The surface this binder covers, on a nuclear transport factor 2 family protein from Pseudomonadota, is a patchwork of helices, loops and strands where hydrophobic side chains lie among charged ones. Every structure and every effect on binding described here comes from computation rather than experiment.

The target sequence is: MSSLRAFAFVALLALSSGLQPALAAQNDPKDVAAIREVVEAFRTSIIKKDKATFVTLFVSDNPAHVTWQLVDDDARVARLKTFVPEVRRVVRWPENNFLTMIDRITAVGSESIEEVFRDPVIDTDGEIASVNFNYSLLVNGKEEHWGREMWHLVRSDDGWKIISVIWSQRDPVPQ

Our starting design, a 65-residue minibinder, is: MNYEDLSEEQKELAEELLELAKEFKKKGISLYRFFEVAELIAYNKGPPEAAEVAKKIAQAIWKEN

A model of the two together, with the target as the first chain:
Amino acid sequence: MSSLRAFAFVALLALSSGLQPALAAQNDPKDVAAIREVVEAFRTSIIKKDKATFVTLFVSDNPAHVTWQLVDDDARVARLKTFVPEVRRVVRWPENNFLTMIDRITAVGSESIEEVFRDPVIDTDGEIASVNFNYSLLVNGKEEHWGREMWHLVRSDDGWKIISVIWSQRDPVPQ
Amino acid sequence: MNYEDLSEEQKELAEELLELAKEFKKKGISLYRFFEVAELIAYNKGPPEAAEVAKKIAQAIWKEN
């Protein structure tokens, strides 16, 4: 191999190695681990009724900065219509937010409240993230409702913070 | 805010919610579930103060047993 061919071959390999498309990092283990800590703190702060910790998990203590939105399925809406005939699947209700949710949890005293997370899927590029999972809400060990829950998070100067939570709600399936 | 501070319209809703609370407790339904339903009713019918009063009284009702 002549010295010119050897030089061209090395230069081509260096160029091909250096010309990879720029991609955001996908699920860097440090970012995934930090987001898992937020998921665990969310779960345990509900069990412990720990409002102080729970509020720190969100981008702001102002609930107007955090999406907090449930959707009831058709069967659950039909049951709720026995109390409120005009109820809809999606109720735009600013007073129903993460602060009022944790206050409700603390106010029920000795009733145990637990959200069970099943196989949470984390997706992140290191700047933004989603967490998606099936869940059940247990009250006194009994399922109150279940569905799918989806979070969006941002990486702030103070770590990963929740900016959006949406979820569906279904009544327990009869046995 | 206490029951005595409510307007007459607010008292009417609070009393409806308290009757519902008694039925829920009799049926073994959780205080948590009562709170969810009471908050939804008050949001749709107003006023929210009635639900806050009813929830406070319901806490005492659940503690009695």
């Amino acid at each position: 191999m002549s010295s010119l061919r050897a030089f061209a071959f090395v230069a081509l390999l260096a160029l091909s190695s250096g010309l990879q498309p720029a991609l955001a990092a996908q699920n860097d283990p440090k970012d995934v681990a930090a987001i898992r800590e937020v998921v665990e703190a969310f779960r345990t702060s509900i069990i412990k009724k720990d409002k102080a910790t729970f509020v720190t998990l969100f981008v702001s203590d102002n609930p107007a900065h955090v999406t907090w939105q449930l959707v009831d399925d058709d069967a659950r809406v039909a049951r709720l219509k026995t109390f409120v005939p005009e109820v809809r699947r999606v109720v735009r209700w600013p007073e129903n937010n993460f602060l009022t949710m944790i206050d409700r949890i603390t106010a029920v005293g000795s009733e145990s409240i637990e959200e069970v997370f099943r196989d949470p899927v984390i997706d992140t590029d290191g700047e933004i993230a989603s967490v998606n999972f099936n869940y059940s809400l247990l009250v006194n060990g009994k399922e109150e409702h279940w569905g799918r829950e989806m979070w969006h998070l941002v990486r702030s100067d103070d770590g990963w913070k929740i900016i959006s939570v949406i979820w569906s709600q279904r009544d327990p399936v009869p046995q | 805010m206490n029951y005595e501070d409510l307007s007459e319209e607010q008292k009417e809703l609070a009393e409806e919610l308290l009757e519902l609370a008694k039925e829920f407790k009799k049926k073994g339904i959780s205080l948590y579930r009562f709170f969810e339903v009471a908050e939804l009713i008050a949001y749709n019918k107003g006023p929210p103060e009635a639900a806050e009063v009813a929830k406070k009284i319901a806490q005492a009702i659940w503690k009695e047993n």

The binder meets the target mainly through its second helix. At one end, its Tyr32 lies among the target's Arg104, Val108, Ile113, Leu137 and Val139. Further along, its Leu40 and Tyr43 reach the target's Trp93. Throughout, residues numbered 70 or higher belong to the target, and the rest to the binder.

## Round 1: positions 30 and 44

We begin with threonine in place of Ser30 and serine in place of Asn44, and the design is predicted to bind more tightly. Thr30, in a loop, keeps the contact with the target's Val139, and its extra methyl group may suit that hydrophobic neighbor. The shorter Ser44 still touches Val84 and adds Trp93. The binder's Arg33 and Glu36 also gain salt bridges, to Glu144 and Arg76 respectively. We cannot divide the credit, and both substitutions enter the current lead.

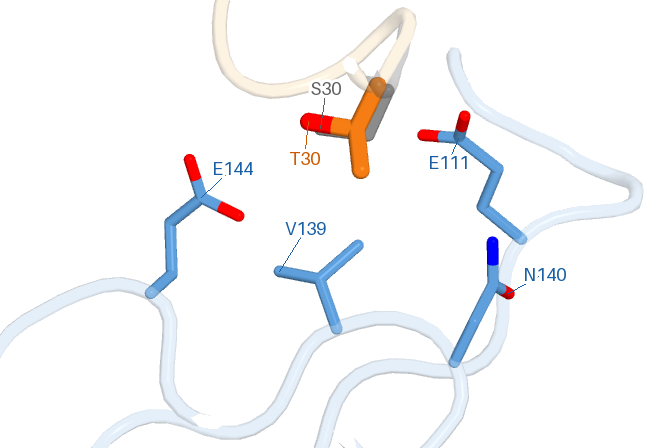
Threonine in place of Ser30 near the target's Glu111, Val139, Asn140 and Glu144, with the old side chain gray, the new one orange and target residues blue. These views use one predicted model apiece and draw its polar contacts as dashes; the text counts only contacts that most of the models share.

## Round 2: positions 32 and 59

With arginine in place of Tyr32 and methionine in place of Gln59, computed binding goes down sharply. The complex is too uncertain for us to read new contacts. Arginine would bring a charge into a largely hydrophobic pocket beside the target's Arg104, and methionine cannot replace the hydrogen bond from Gln59 to the backbone of Ala107. Either could be costly, and neither is kept.

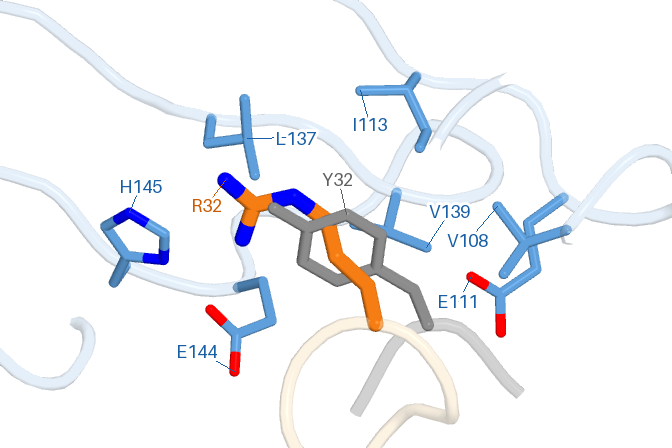
Arginine in place of Tyr32, with the target's Val108, Ile113, Leu137 and Val139.

## Round 3: positions 32 and 33

Next come phenylalanine in place of Tyr32 and lysine in place of Arg33, and predicted affinity is essentially unchanged. Phe32 retains all the tyrosine's contacts, suggesting that the ring does most of the work in this design. Lys33 preserves the salt bridge to the target's Glu144, though it loses those to Asp171 and the hydrogen bond to Glu144's backbone. The current lead stands.

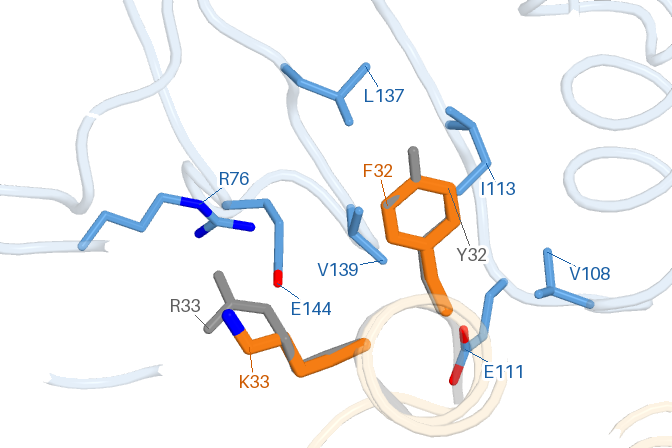
Phenylalanine in place of Tyr32 and lysine in place of Arg33, with the target's Arg76, Ile113, Val139 and Glu144.

## Round 4: positions 31 and 36

Asparagine in place of Leu31, together with tyrosine in place of Glu36, is predicted to weaken binding. Asn31 keeps the backbone hydrogen bond to the target's Glu111 but presents a polar group to Val108. Tyr36 reaches Leu70, Trp93 and Arg104, while giving up the glutamate's salt bridge to Arg76 and hydrogen bond to His145. The added packing apparently fails to compensate, so we drop both.

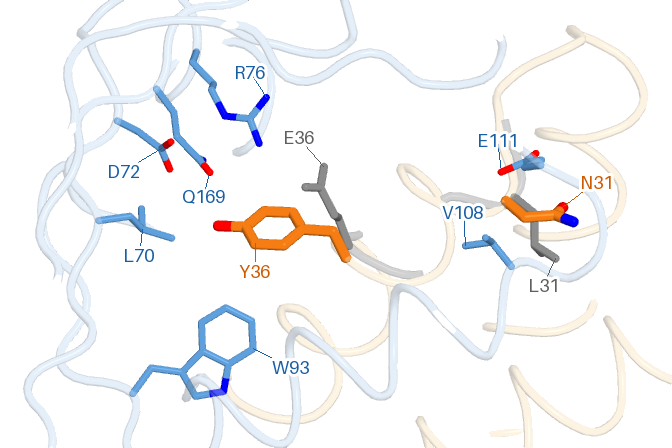
Asparagine in place of Leu31 and tyrosine in place of Glu36, with the target's Leu70, Arg76, Trp93 and Val108.

## Round 5: positions 30, 31 and 32

For asparagine in place of Thr30, phenylalanine in place of Leu31 and tryptophan in place of Tyr32, the predicted effect is strongly negative. No reliable binding arrangement emerges. The original residues fit against the target's Val108 and Val139 and hold Glu111 through their backbone. Larger rings might crowd this spot, but that is conjecture, and the current lead stays.

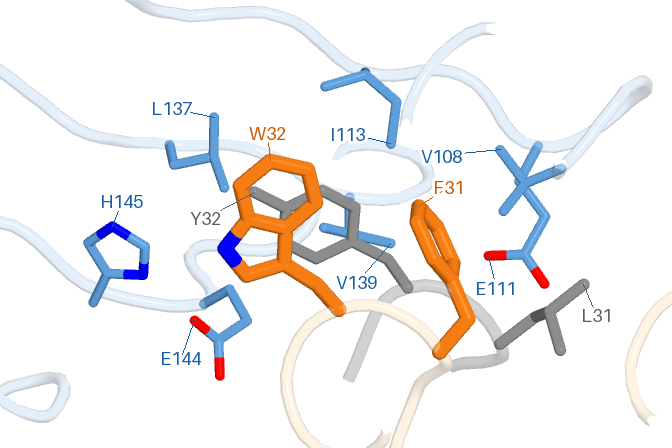
Phenylalanine in place of Leu31 and tryptophan in place of Tyr32, with the target's Val108, Glu111, Ile113 and Val139.

## Round 6: positions 20 and 35

With isoleucine in place of Leu20 and leucine in place of Phe35, predicted affinity increases. Ile20, on the first helix, maintains the contact with the target's Phe83. Leu35 stays against Arg104 and Ala107 but releases Val108. Meanwhile, the binder's Tyr32 gains a hydrogen bond to Arg104, and Tyr43 extends to Asn96. The smaller residue at 35 may let its neighbors settle better, though its effect is not isolated. Both substitutions carry forward.

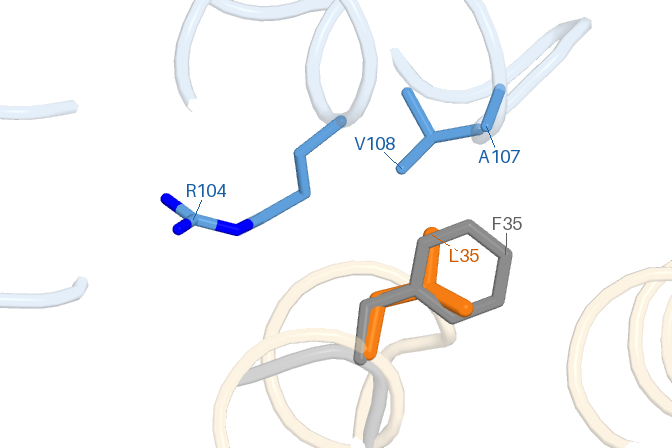
Leucine in place of Phe35, with the target's Arg104, Ala107 and Val108.

## Round 7: positions 31, 33 and 43

Now we have valine in place of Leu31, threonine in place of Arg33 and phenylalanine in place of Tyr43, a combination predicted to bind more weakly. Val31 loses the backbone hydrogen bond to the target's Glu111. Thr33 hydrogen-bonds to Glu144 but, being neutral, cannot form a salt bridge. Phe43 loses both Asn96 and the hydrogen bond to Glu95's backbone. Any of these losses could contribute, and we keep the current lead.

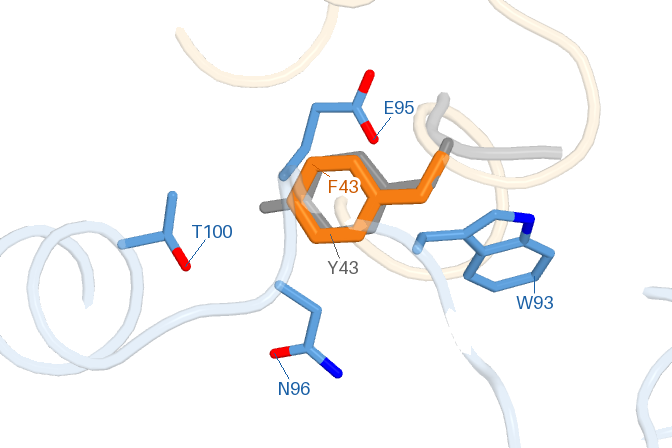
Phenylalanine in place of Tyr43, with the target's Trp93, Glu95, Asn96 and Thr100.

## Round 8: positions 24, 40 and 43

Computed binding goes down steeply with leucine in place of Phe24, tryptophan in place of Leu40 and serine in place of Tyr43. The binder's position becomes uncertain, so we reason from the old contacts. The substitutions remove rings that lay against the target's Phe83 and Trp93, and put a very bulky group where leucine met Leu80, Val84 and Trp93. Lost packing and crowding are both plausible, and none is retained.

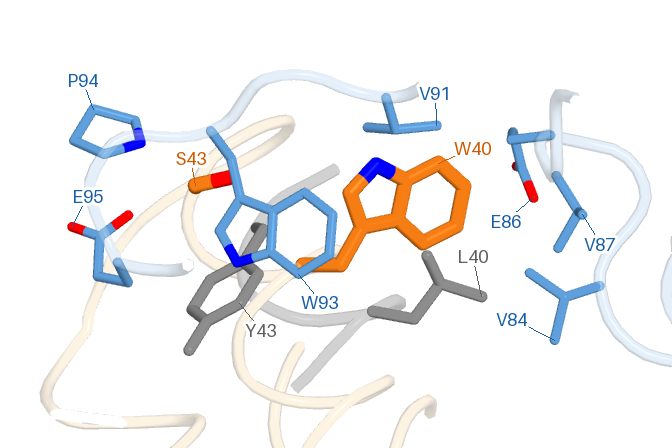
Tryptophan in place of Leu40 and serine in place of Tyr43, with the target's Val84, Val87, Trp93 and Glu95.

## Round 9: positions 32 and 40

Phenylalanine in place of Tyr32 and phenylalanine in place of Leu40 are together predicted to weaken binding greatly. Phe32 loses contact with the target's Glu144 and, lacking a hydroxyl, the hydrogen bond to Arg104. That bond was absent from the lead in round 3, which may be why phenylalanine was tolerated then. Phe40 gains Val87 but loses Trp93, and contacts with Phe83 and Ala107 thin out elsewhere. The pair is set aside.

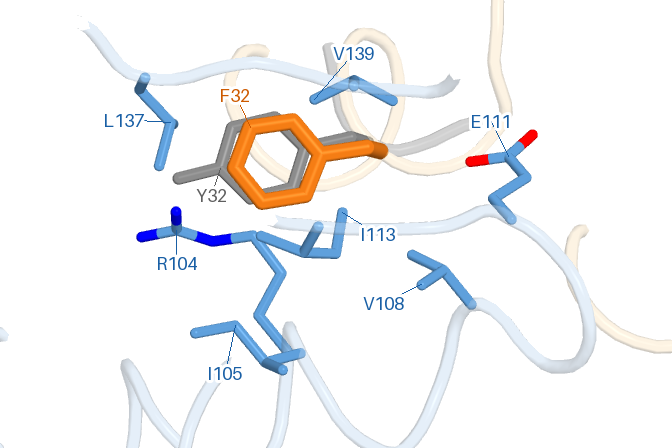
Phenylalanine in place of Tyr32, with the target's Arg104, Val108, Ile113 and Leu137.

## Round 10: positions 24, 31 and 39

Given tryptophan in place of Phe24, lysine in place of Leu31 and methionine in place of Glu39, predicted affinity decreases. Trp24 and Lys31 keep their predecessors' contacts. Met39 still touches the target's Arg104 but cannot form the salt bridge, and the binder's Tyr32 loses its hold on that arginine too. Arg104 thus seems to prefer polar partners. The current lead is unchanged.

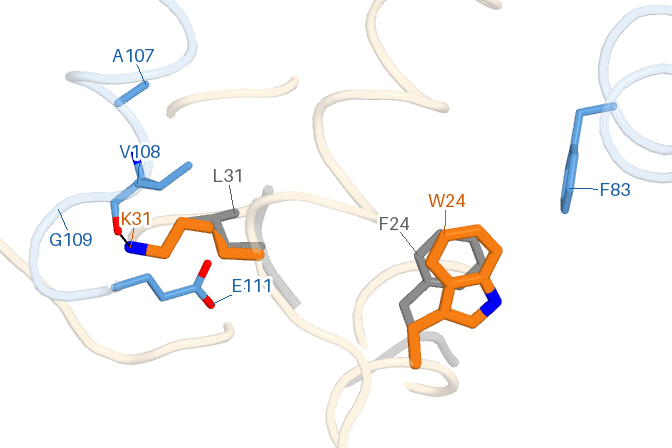
Tryptophan in place of Phe24 and lysine in place of Leu31, with the target's Phe83, Val108 and Glu111.

## Round 11: positions 37, 40 and 47

For methionine in place of Val37, phenylalanine in place of Leu40 and leucine in place of Pro47, the predicted effect is positive. Phe40 now spans the target's Leu80, Val84, Val87 and Trp93, a hydrophobic patch well suited to a broad ring. Met37 only grazes Phe83, which the first helix also releases, while loop residue 47 has no lasting target contact before or after. Unlike in round 9, Phe40 keeps Trp93 and Tyr32 remains bonded to Arg104, which may explain the difference. All three substitutions join the current lead.

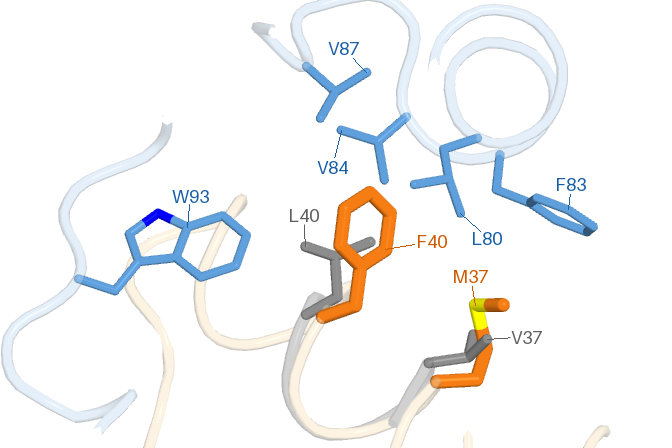
Methionine in place of Val37 and phenylalanine in place of Leu40, with the target's Leu80, Phe83, Val84, Val87 and Trp93.

## Round 12: positions 10 and 43

Asparagine in place of Gln10 and phenylalanine in place of Tyr43 leave computed binding about level. Neither residue at 10 engages the target consistently. Phe43 keeps the target's Trp93, Glu95 and Asn96 and adds Thr100. The tyrosine makes no hydrogen bond to the target in this lead, so its hydroxyl appears dispensable. We stay with the current lead.

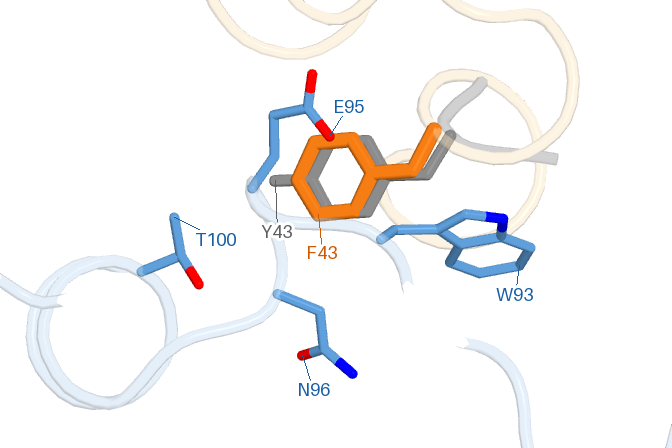
Phenylalanine in place of Tyr43, beside the target's Trp93, Glu95, Asn96 and Thr100.

## Round 13: positions 32 and 40

With methionine in place of Tyr32 and leucine in place of Phe40, the design is predicted to bind far more weakly. Met32 no longer reaches the target's Leu137 or hydrogen-bonds to Arg104, while Leu40 gives up Val84 and Val87. Both hydrophobic sites seem less well filled, and neither substitution is kept.

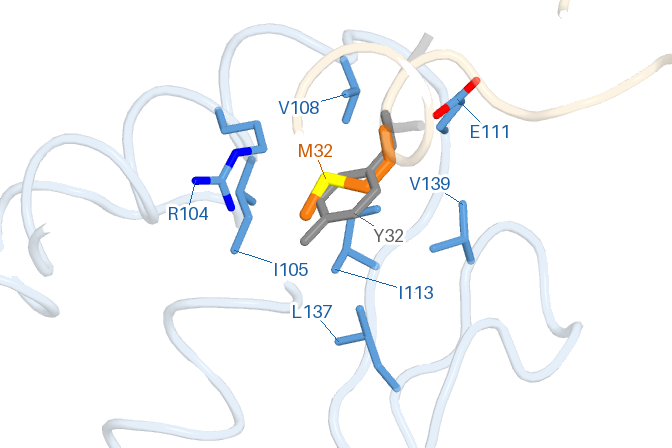
Methionine in place of Tyr32, with the target's Arg104, Ile113, Leu137 and Val139.

## Round 14: positions 35 and 36

Predicted affinity decreases sharply with alanine in place of Leu35 and proline in place of Glu36. Both new residues still touch the target's Arg104, but the binder's Tyr32 loses its hydrogen bond there, along with Val108 and Val139. Proline lacks the backbone hydrogen that a helix relies on, so it may distort this helix and displace the tyrosine. We discard both.

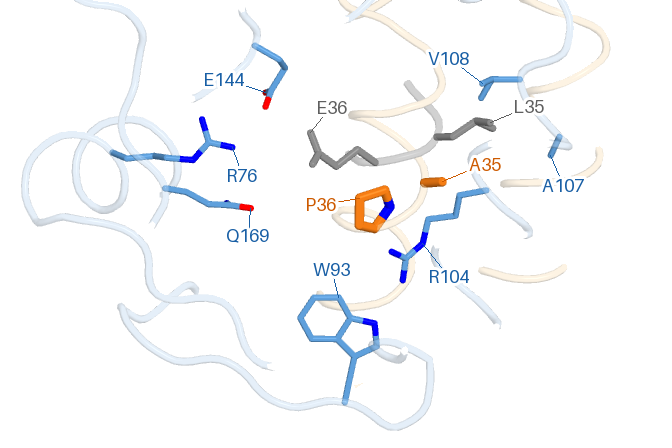
Alanine in place of Leu35 and proline in place of Glu36, with the target's Trp93, Arg104, Ala107 and Val108.

## Round 15: positions 32 and 36

Methionine in place of Tyr32, paired with tyrosine in place of Glu36, has a large negative predicted effect. Met32 again misses the target's Leu137 and the hydrogen bond to Arg104. Tyr36 reaches Leu70 and Trp93 and removes a negative charge near Glu144, but that apparently cannot offset the losses, which extend to the binder's Tyr43 and Ser44. The current lead holds.

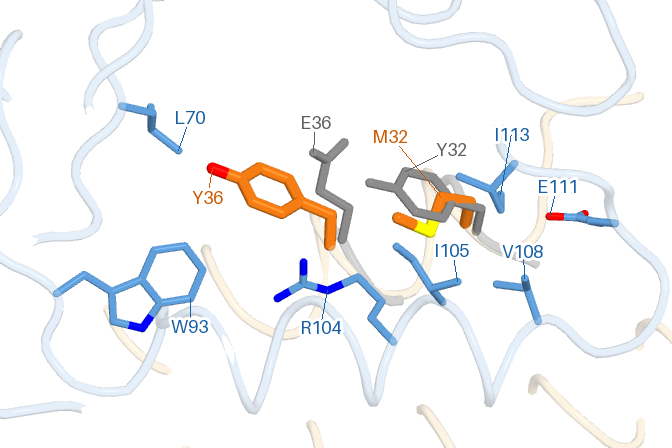
Methionine in place of Tyr32 and tyrosine in place of Glu36, with the target's Leu70, Trp93, Arg104 and Ile113.

## Round 16: positions 32 and 43

With leucine in place of Tyr32 and leucine in place of Tyr43, computed binding goes down markedly. Leu32 falls short of the target's Leu137 and Val139 and cannot hydrogen-bond to Arg104 through its side chain. Leu43 keeps Trp93 and Glu95 but loses Asn96. Leucine appears to lack the reach of these rings, so neither is adopted.

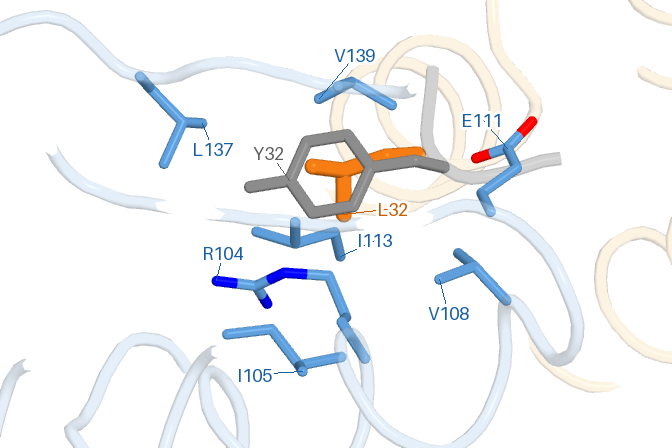
Leucine in place of Tyr32, with the target's Arg104, Ile113, Leu137 and Val139.

## What this target wants

The best design overall comes from round 11 and carries Ile20, Thr30, Leu35, Met37, Phe40, Ser44 and Leu47. It is predicted to bind much more tightly than the starting design, with a confidently modelled interface.

Its sequence is: MNYEDLSEEQKELAEELLEIAKEFKKKGITLYRFLEMAEFIAYSKGLPEAAEVAKKIAQAIWKEN

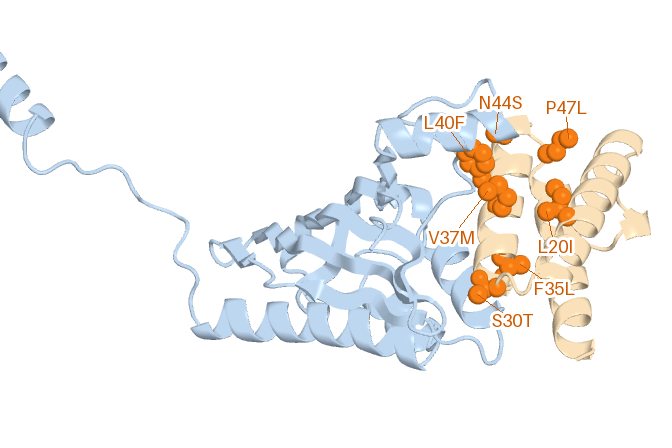
The whole final complex, with the target pale blue, the binder pale orange and side chains that differ from the start as orange spheres.

The predictions favor a helix anchored by aromatic rings. Binder position 32 does best with tyrosine, which fills the pocket of Val108, Ile113, Leu137 and Val139 and hydrogen-bonds to Arg104. With that tyrosine present, phenylalanine at 40 suits the patch of Leu80, Val84, Val87 and Trp93. Position 43 takes tyrosine or phenylalanine against Trp93, Glu95 and Asn96.

Around these anchors, the predictions favor a positive residue at 33 for the target's Glu144, glutamate at 39 for Arg104, leucine at 31 and 35, and small side chains at 30 and 44. They disfavor aliphatic, charged or oversized replacements at 32, proline or tyrosine at 36, and giving up the salt bridges. Because the substitutions always came in groups, these preferences remain inferences from computed combinations.